Q: The target is a bacterial PIN domain nuclease: MGEQEGSPQYPGPSEFYVVVTRKIPKPLEPGRAREIVESLLYWDMVVNDPEAVLEAIDLSEKHRLSFWDALVVQAAVVAGAEVLFSEDLNPGQVIEGVRVENPF

The starting minibinder is: MRRVAMMERIPDEDITLSIILTQNDDGSISLQIFFLVPESFSASEIPIAEQFTEVAIEVVDEYEDNDDEDISLEELMRKIFRRFRRLLRRLEQ

The two are predicted to dock like this:
């Protein structure tokens, strides 16, 4: 039994840092890798926040989004993004103050 | 300070990539990248996430190195999208 069960998410922040600074053919600069690790840690905090999860559930039902898409939208809302670029959502739609636009 | 976000579903995978770009008051660009992966994540998906991360960083670094360019945060995100589409086509080959 070499691995723990229920280890579905990659990258965890620590594993991501090691991989992108050491193992890929073109390693990232440590400063950029640190910035990305910081964002992954922030994301973990957001998706585990009970209010953010409940808001994402409400968004998914209100706008007929998958729960996972609603989490991304909720993160954009919380961050105060003005625009969300997506090919999958309807352009021109406004979700809680965030305008969806086509990326092209 | 201004922020724009993106989300991109990678075809044939259950990975959703999200990026938030923030233009700070001093003109620098902060980059946040998030991956939503399924409960059953495969080892083959790791190199894809890393390649998308590298592309996004290259675009932002290139922009910050060019003091003469003054493009909108939206156009910078569109550049990232175009590079992502190019990468996706290569991976499907």

A: All structures and mutation effects here are computed predictions, not measurements.

Q: In the binder, Leu36 rests against target Trp43, Trp68 and Val72, while Thr53 grazes target Phe16, Leu28 and Ile36. Do Leu36 to Gln and Thr53 to Val improve or spoil binding?

A: They spoil predicted binding, so the starting design remains the parent, the best so far. No reliable pose emerges to explain why.

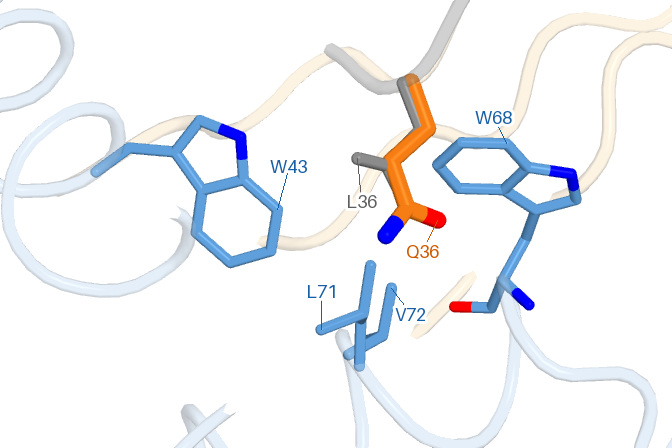
Leu36 to Gln, overlaid on the parent's pose, with the old side chain gray, the new orange, and target Trp43, Trp68 and Val72 blue. In every panel, a dashed line is a polar contact in that particular model; the text counts only contacts that most of the models share.

Q: Next come Arg9 to Lys, Leu36 to Met, Ile46 to Leu and Phe81 to Val. Arg9 salt-bridges target Asp69 and Asp88, Ile46 touches target Tyr10, and Phe81 target Pro103. Claim: this candidate binds better. Agree?

A: Disagree; it is predicted to bind worse. The pose shifts and Lys9 bridges only to target Asp69, perhaps because lysine spans two carboxylates less readily than arginine.

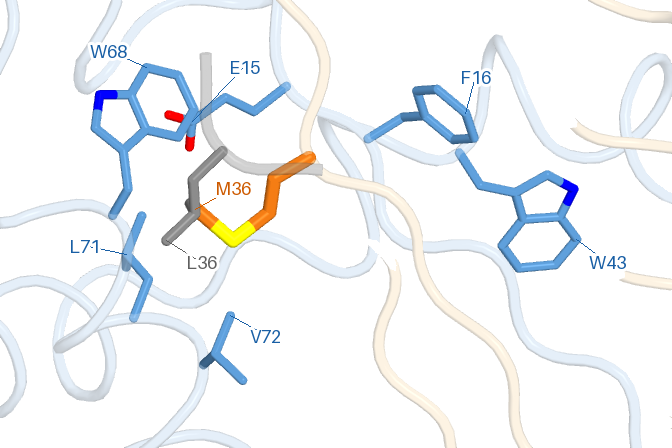
Leu36 to Met near target Trp68, Leu71 and Val72.

Q: Do Ile46 to Leu and Glu50 to Leu make a poorer binder? Glu50 lies against target Val19, Val20 and Ile24.

A: No, a better one in the model, and the new parent. Leu46 meets target Pro11, and Leu50 target Phe16. This greasy patch probably prefers hydrocarbon to charge, though neither mutation is isolated.

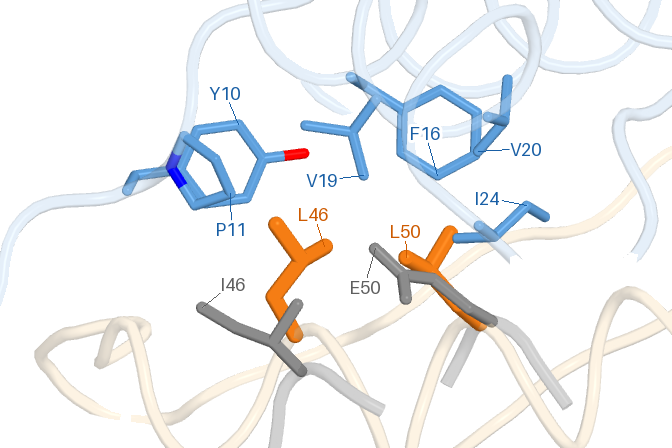
Glu50 to Leu and Ile46 to Leu near target Pro11, Phe16 and Val20.

Q: Met7 touches target Asp69, Val72, Leu84, Ser86 and Leu89. Does Met7 to Val help or hurt?

A: Seemingly neither, by prediction, so Met7 stays. Valine packs only against target Val72 but keeps the backbone hydrogen bond to target Phe85, which may matter more.

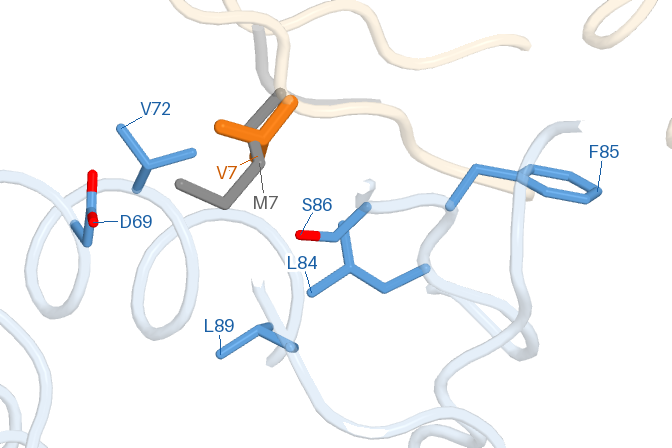
Met7 to Val near target Val72 and Phe85.

Q: Ile20 grazes target Ala75 and Ala79; Phe35 touches target Leu40 and hydrogen-bonds through its backbone to target Trp43. Claim: Ile20 to Leu with Phe35 to Val beats the parent. Agree?

A: Disagree; modelled binding is worse. Leu20 reaches target Ala79, but Val35 hardly meets target Leu40, suggesting valine is too short.

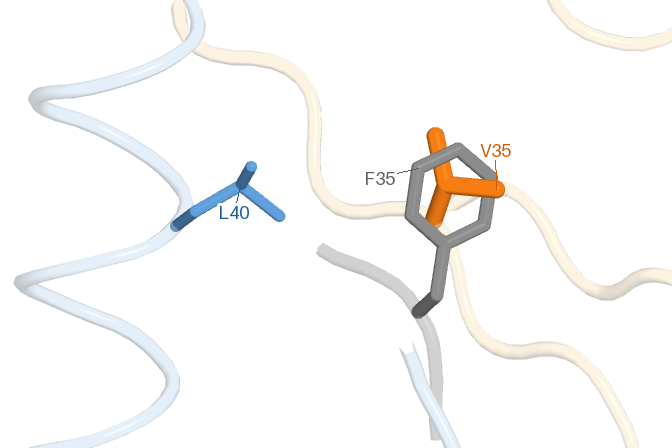
Phe35 to Val beside target Leu40.

Q: Ala5 pairs with target Val83 and Phe85 and touches Leu84 between them; Asp61 and Arg78 salt-bridge target Arg32 and Glu101, respectively. Is binding poorer with Ala5 to Val, Met7 to His, Asp61 to Gly and Arg78 to Ile?

A: Yes, far poorer in prediction, with no dependable pose. Removing two salt-bridging side chains may contribute, but blame cannot be assigned.

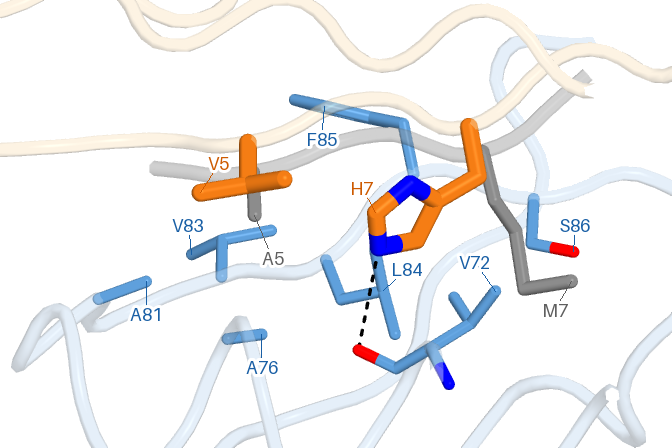
Met7 to His and Ala5 to Val near target Val72, Leu84 and Phe85.

Q: Do Glu8 to Trp, Leu36 to Gln, Phe41 to Tyr and Ala49 to Ile improve or spoil binding? Glu8 sits near target Glu87, Leu36 touches target Trp43 and Trp68, Phe41 touches target Tyr10 and Pro11, and Ala49 lacks a steady partner.

A: They improve predicted binding and all carry forward. Gln36 hydrogen-bonds to the backbone of target Trp68, Tyr41 keeps both partners, and Trp8 and Ile49 make no lasting contact. The new bond or reduced charge repulsion may help. Gln36 also appears in the first candidate, so its company evidently matters.

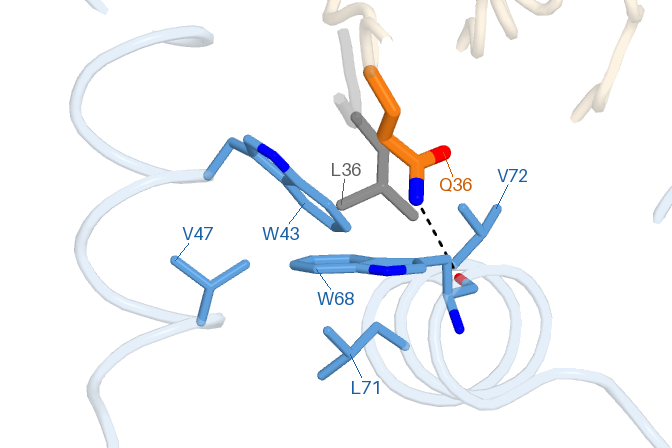
Leu36 to Gln near target Trp43 and Trp68.

Q: Phe34 touches target Trp43, Glu39 has no steady partner, and Glu74 meets target Phe85 near target Glu82. Claim: Phe34 to Ile, Gln36 to His, Glu39 to Lys and Glu74 to Asp improve binding. Agree?

A: Disagree; computed binding is worse. Ile34 moves to target Val46, and His36 to target Asn48, Leu71 and Val72. Abandoning the target's Trp43 and Trp68 is a plausible cost.

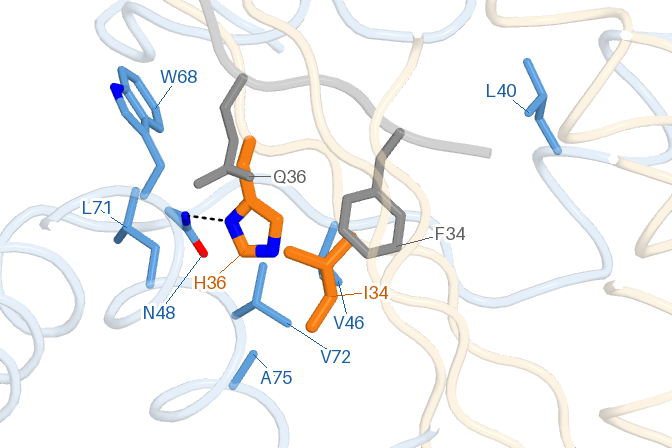
Gln36 to His and Phe34 to Ile near target Val46, Asn48 and Trp68.

Q: Arg78 lies against target Phe85 and Pro103, bonds to the latter's backbone and salt-bridges target Glu101. Does Arg78 to Trp make a poorer binder?

A: Yes, in the model. Tryptophan retains only packing against target Pro103, suggesting that arginine's charge and hydrogen bonding matter.

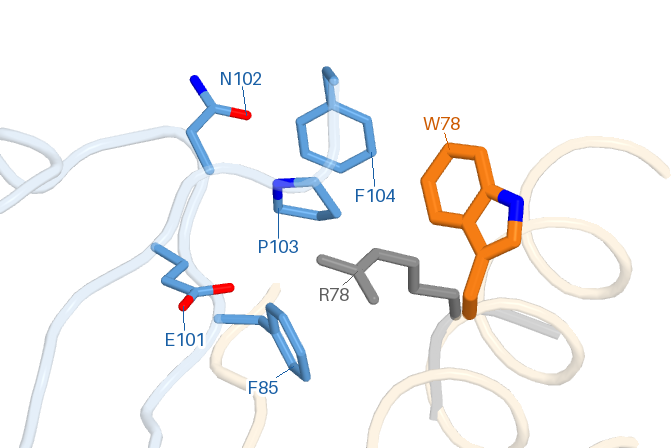
Arg78 to Trp near target Phe85, Glu101 and Pro103.

Q: Tyr41 covers target Tyr10 and Pro11. Does Tyr41 to Ile help or hurt?

A: It hurts predicted binding. Isoleucine keeps only target Tyr10, and distant contacts lapse, including binder Glu64's bridge to target Arg32. The ring may help seat this parent.

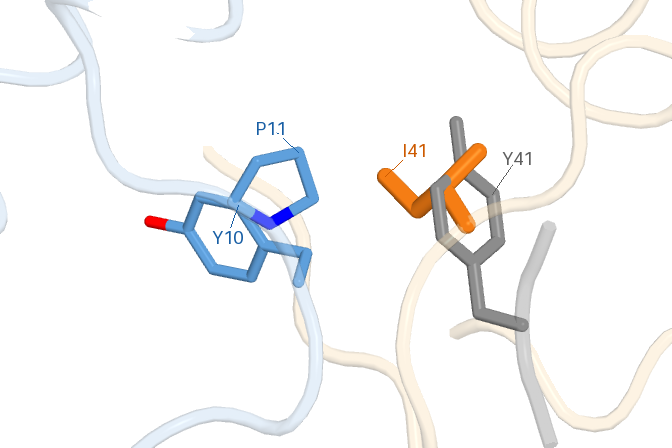
Tyr41 to Ile near target Tyr10 and Pro11, with the parent overlaid on the new pose.

Q: Claim: Ala5 to Leu, Asp12 to Glu, Phe34 to Ser and Phe35 to Val improve binding. Ala5 touches target Leu84, Asp12 nothing steadily, and the phenylalanines target Trp43, Phe16 and Leu40. Agree?

A: Disagree; predicted binding is far worse. Leu5 adds target Ala76 and Ser34 hydrogen-bonds to target Trp43, but Val35 trades its partners for target Pro11. Losing both rings probably costs hydrophobic packing.

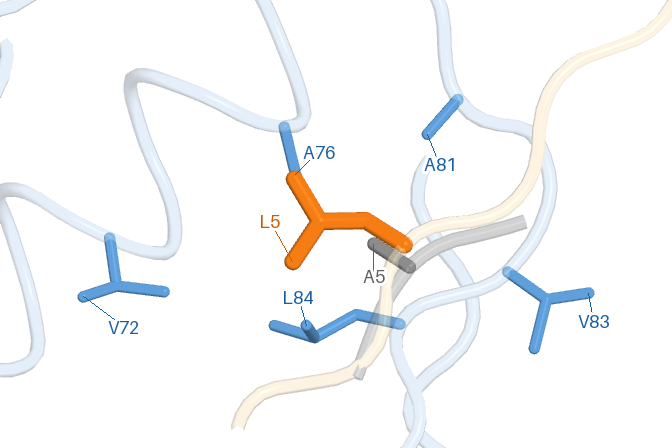
Ala5 to Leu near target Ala76 and Leu84.

Q: Gln32 touches target Ser39, and Gln36 target Trp43 and Trp68. Is binding poorer with Gln32 to Leu and Gln36 to Phe?

A: No, about equal by prediction, so the parent stays. Leu32 adds target Tyr42, and Phe36 adds target Pro8 and Val72. Lost polar contacts, including Gln36's hydrogen bond, may offset that packing.

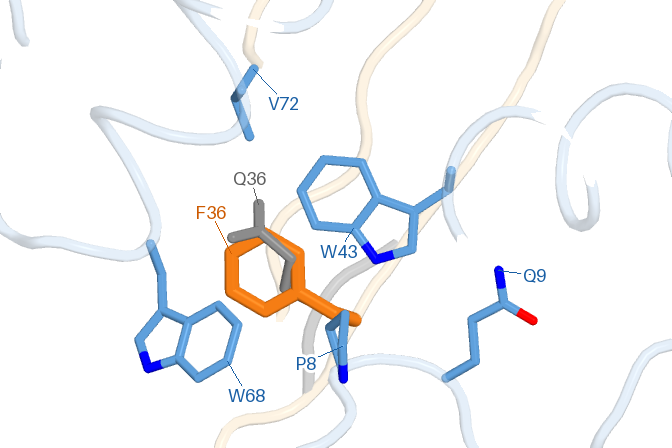
Gln36 to Phe near target Pro8, Trp43, Trp68 and Val72.

Q: Do Phe35 to Leu, Glu54 to Ala, Asp61 to Pro and Phe81 to Tyr improve or spoil binding? Phe35 touches target Phe16 and Leu40, Glu54 skims target Lys26, Asp61 bridges to target Arg32, and Phe81 meets target Glu87, Pro103 and Phe104.

A: They spoil modelled binding badly. Leu35 shifts to target Trp43, and Tyr81 bonds to target Glu87 but leaves target Phe104. Pro61 loses the salt bridge and may distort its helix.

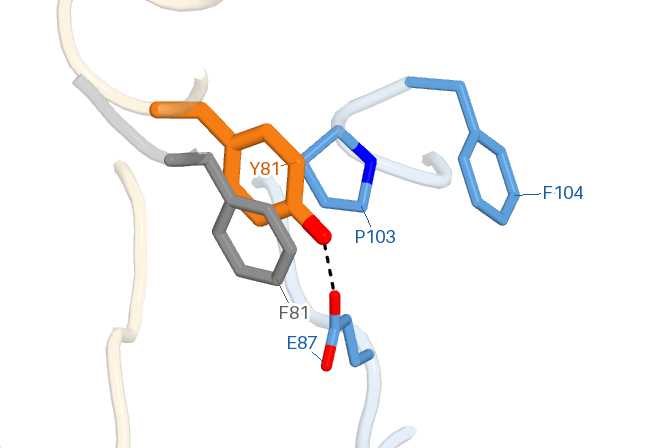
Phe81 to Tyr near target Glu87, Pro103 and Phe104.

Q: Met6 touches target Phe85, Tyr41 target Tyr10 and Pro11, and Leu50 target Phe16, Val20 and Ile24; Glu92 has no stable partner. Claim: Met6 to Leu, Tyr41 to Ile, Leu50 to Val and Glu92 to Arg beat the parent. Agree?

A: Agree; this candidate is predicted to bind better and becomes the parent. Leu6 keeps target Phe85, Val50 keeps target Val20 and Ile24, and binder Val4 and Leu31 gain packing. Ile41, here grazing target Gln9, hurts alone, so the other mutations probably compensate.

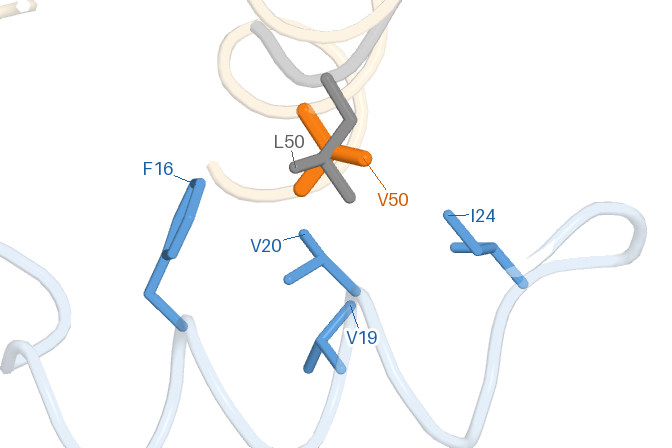
Leu50 to Val near target Phe16, Val20 and Ile24.

Q: Gln32 still touches target Ser39. Does Gln32 to Met make a poorer binder?

A: No, a better one by prediction, and it carries forward. Methionine keeps that contact and adds target Tyr42, whose ring likely suits a flexible, nonpolar chain.

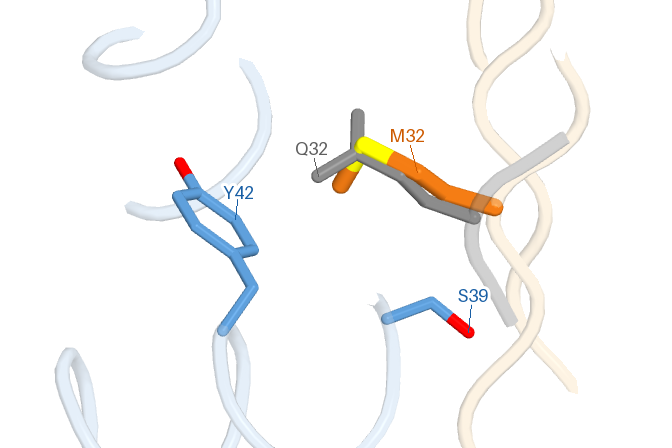
Gln32 to Met beside target Ser39 and Tyr42.

Q: Leu6 touches target Phe85, Ile20 skims target Ala79, Ser42 lacks a steady partner, and Arg85 meets target Phe104. Do Leu6 to Ile, Ile20 to Met, Ser42 to Asn and Arg85 to Ala help or hurt?

A: They hurt computed binding. Ile6 holds target Phe85 and Met20 reaches target Ala79, but Ala85 loses contact. That, with thinner packing at binder Ala5 and Met7, may explain it.

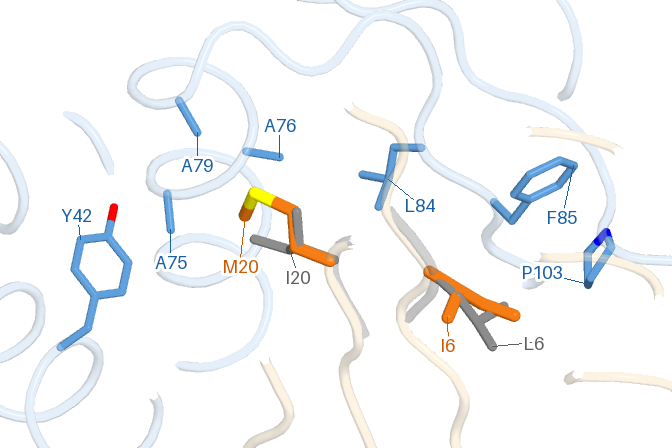
Ile20 to Met and Leu6 to Ile near target Ala79 and Phe85.

Q: Met32 lies against target Ser39 and Tyr42. Claim: Met32 to Tyr binds better. Agree?

A: Disagree; it is expected to bind worse. Tyrosine keeps both partners, so the contacts don't explain the drop.

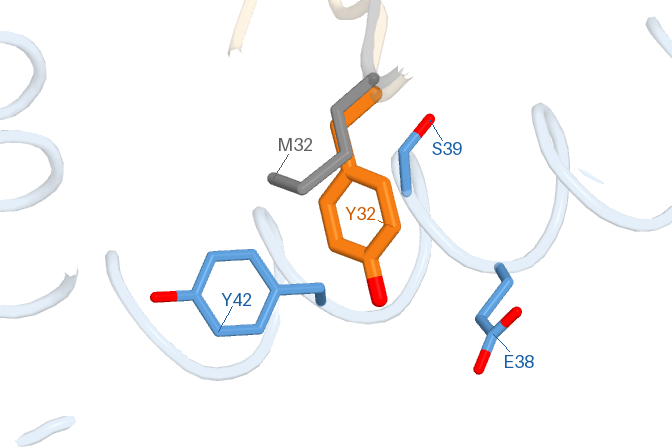
Met32 to Tyr near target Glu38, Ser39 and Tyr42.

Q: Which design is best overall?

A: The parent carrying Gln32 to Met, with a confidently modelled interface and far better predicted binding than the start: MRRVALMWRIPDEDITLSIILTQNDDGSISLMIFFQVPESISASELPIIVQFTEVAIEVVDEYEDNDDEDISLEELMRKIFRRFRRLLRRLRQ

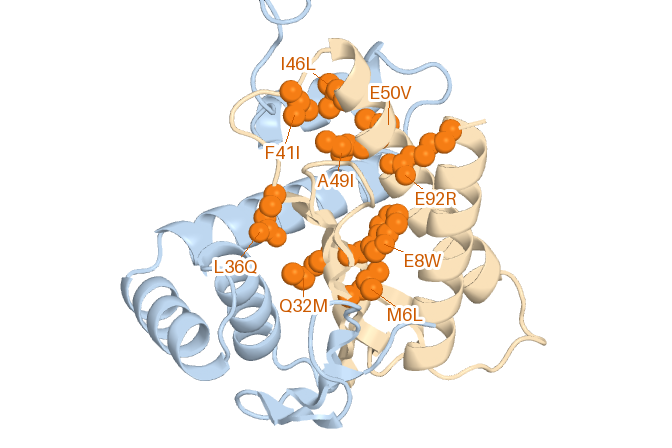
The final complex, with the target pale blue, the binder pale orange and side chains that differ from the start as orange spheres.

Q: What does this target want from a binder?

A: The predictions favor a strand whose Arg3, Ala5 and Met7 pair with the target's backbone from Glu82 to Phe85. They favor complementary charges too: binder Arg9 against target Asp69 and Asp88, and binder Asp61 and Glu64 against target Arg32. Binder Arg78, Phe81 and Arg85 hold the target's C-terminal loop.

On the binder's third strand, they favor flexible Met32 against target Tyr42, aromatic Phe34 and Phe35 against target Trp43 and Leu40, and hydrogen-bonding Gln36 beside target Trp68, though phenylalanine appears tolerated there. Aliphatic Leu46 and Val50 suit the hydrophobic patch around target Val19 and Val20.

They disfavor tyrosine at binder position 32 and tryptophan at 78. Less certainly, since these mutations come in groups, they disfavor shrinking binder Phe34 or Phe35, or replacing binder Asp61 with glycine or proline.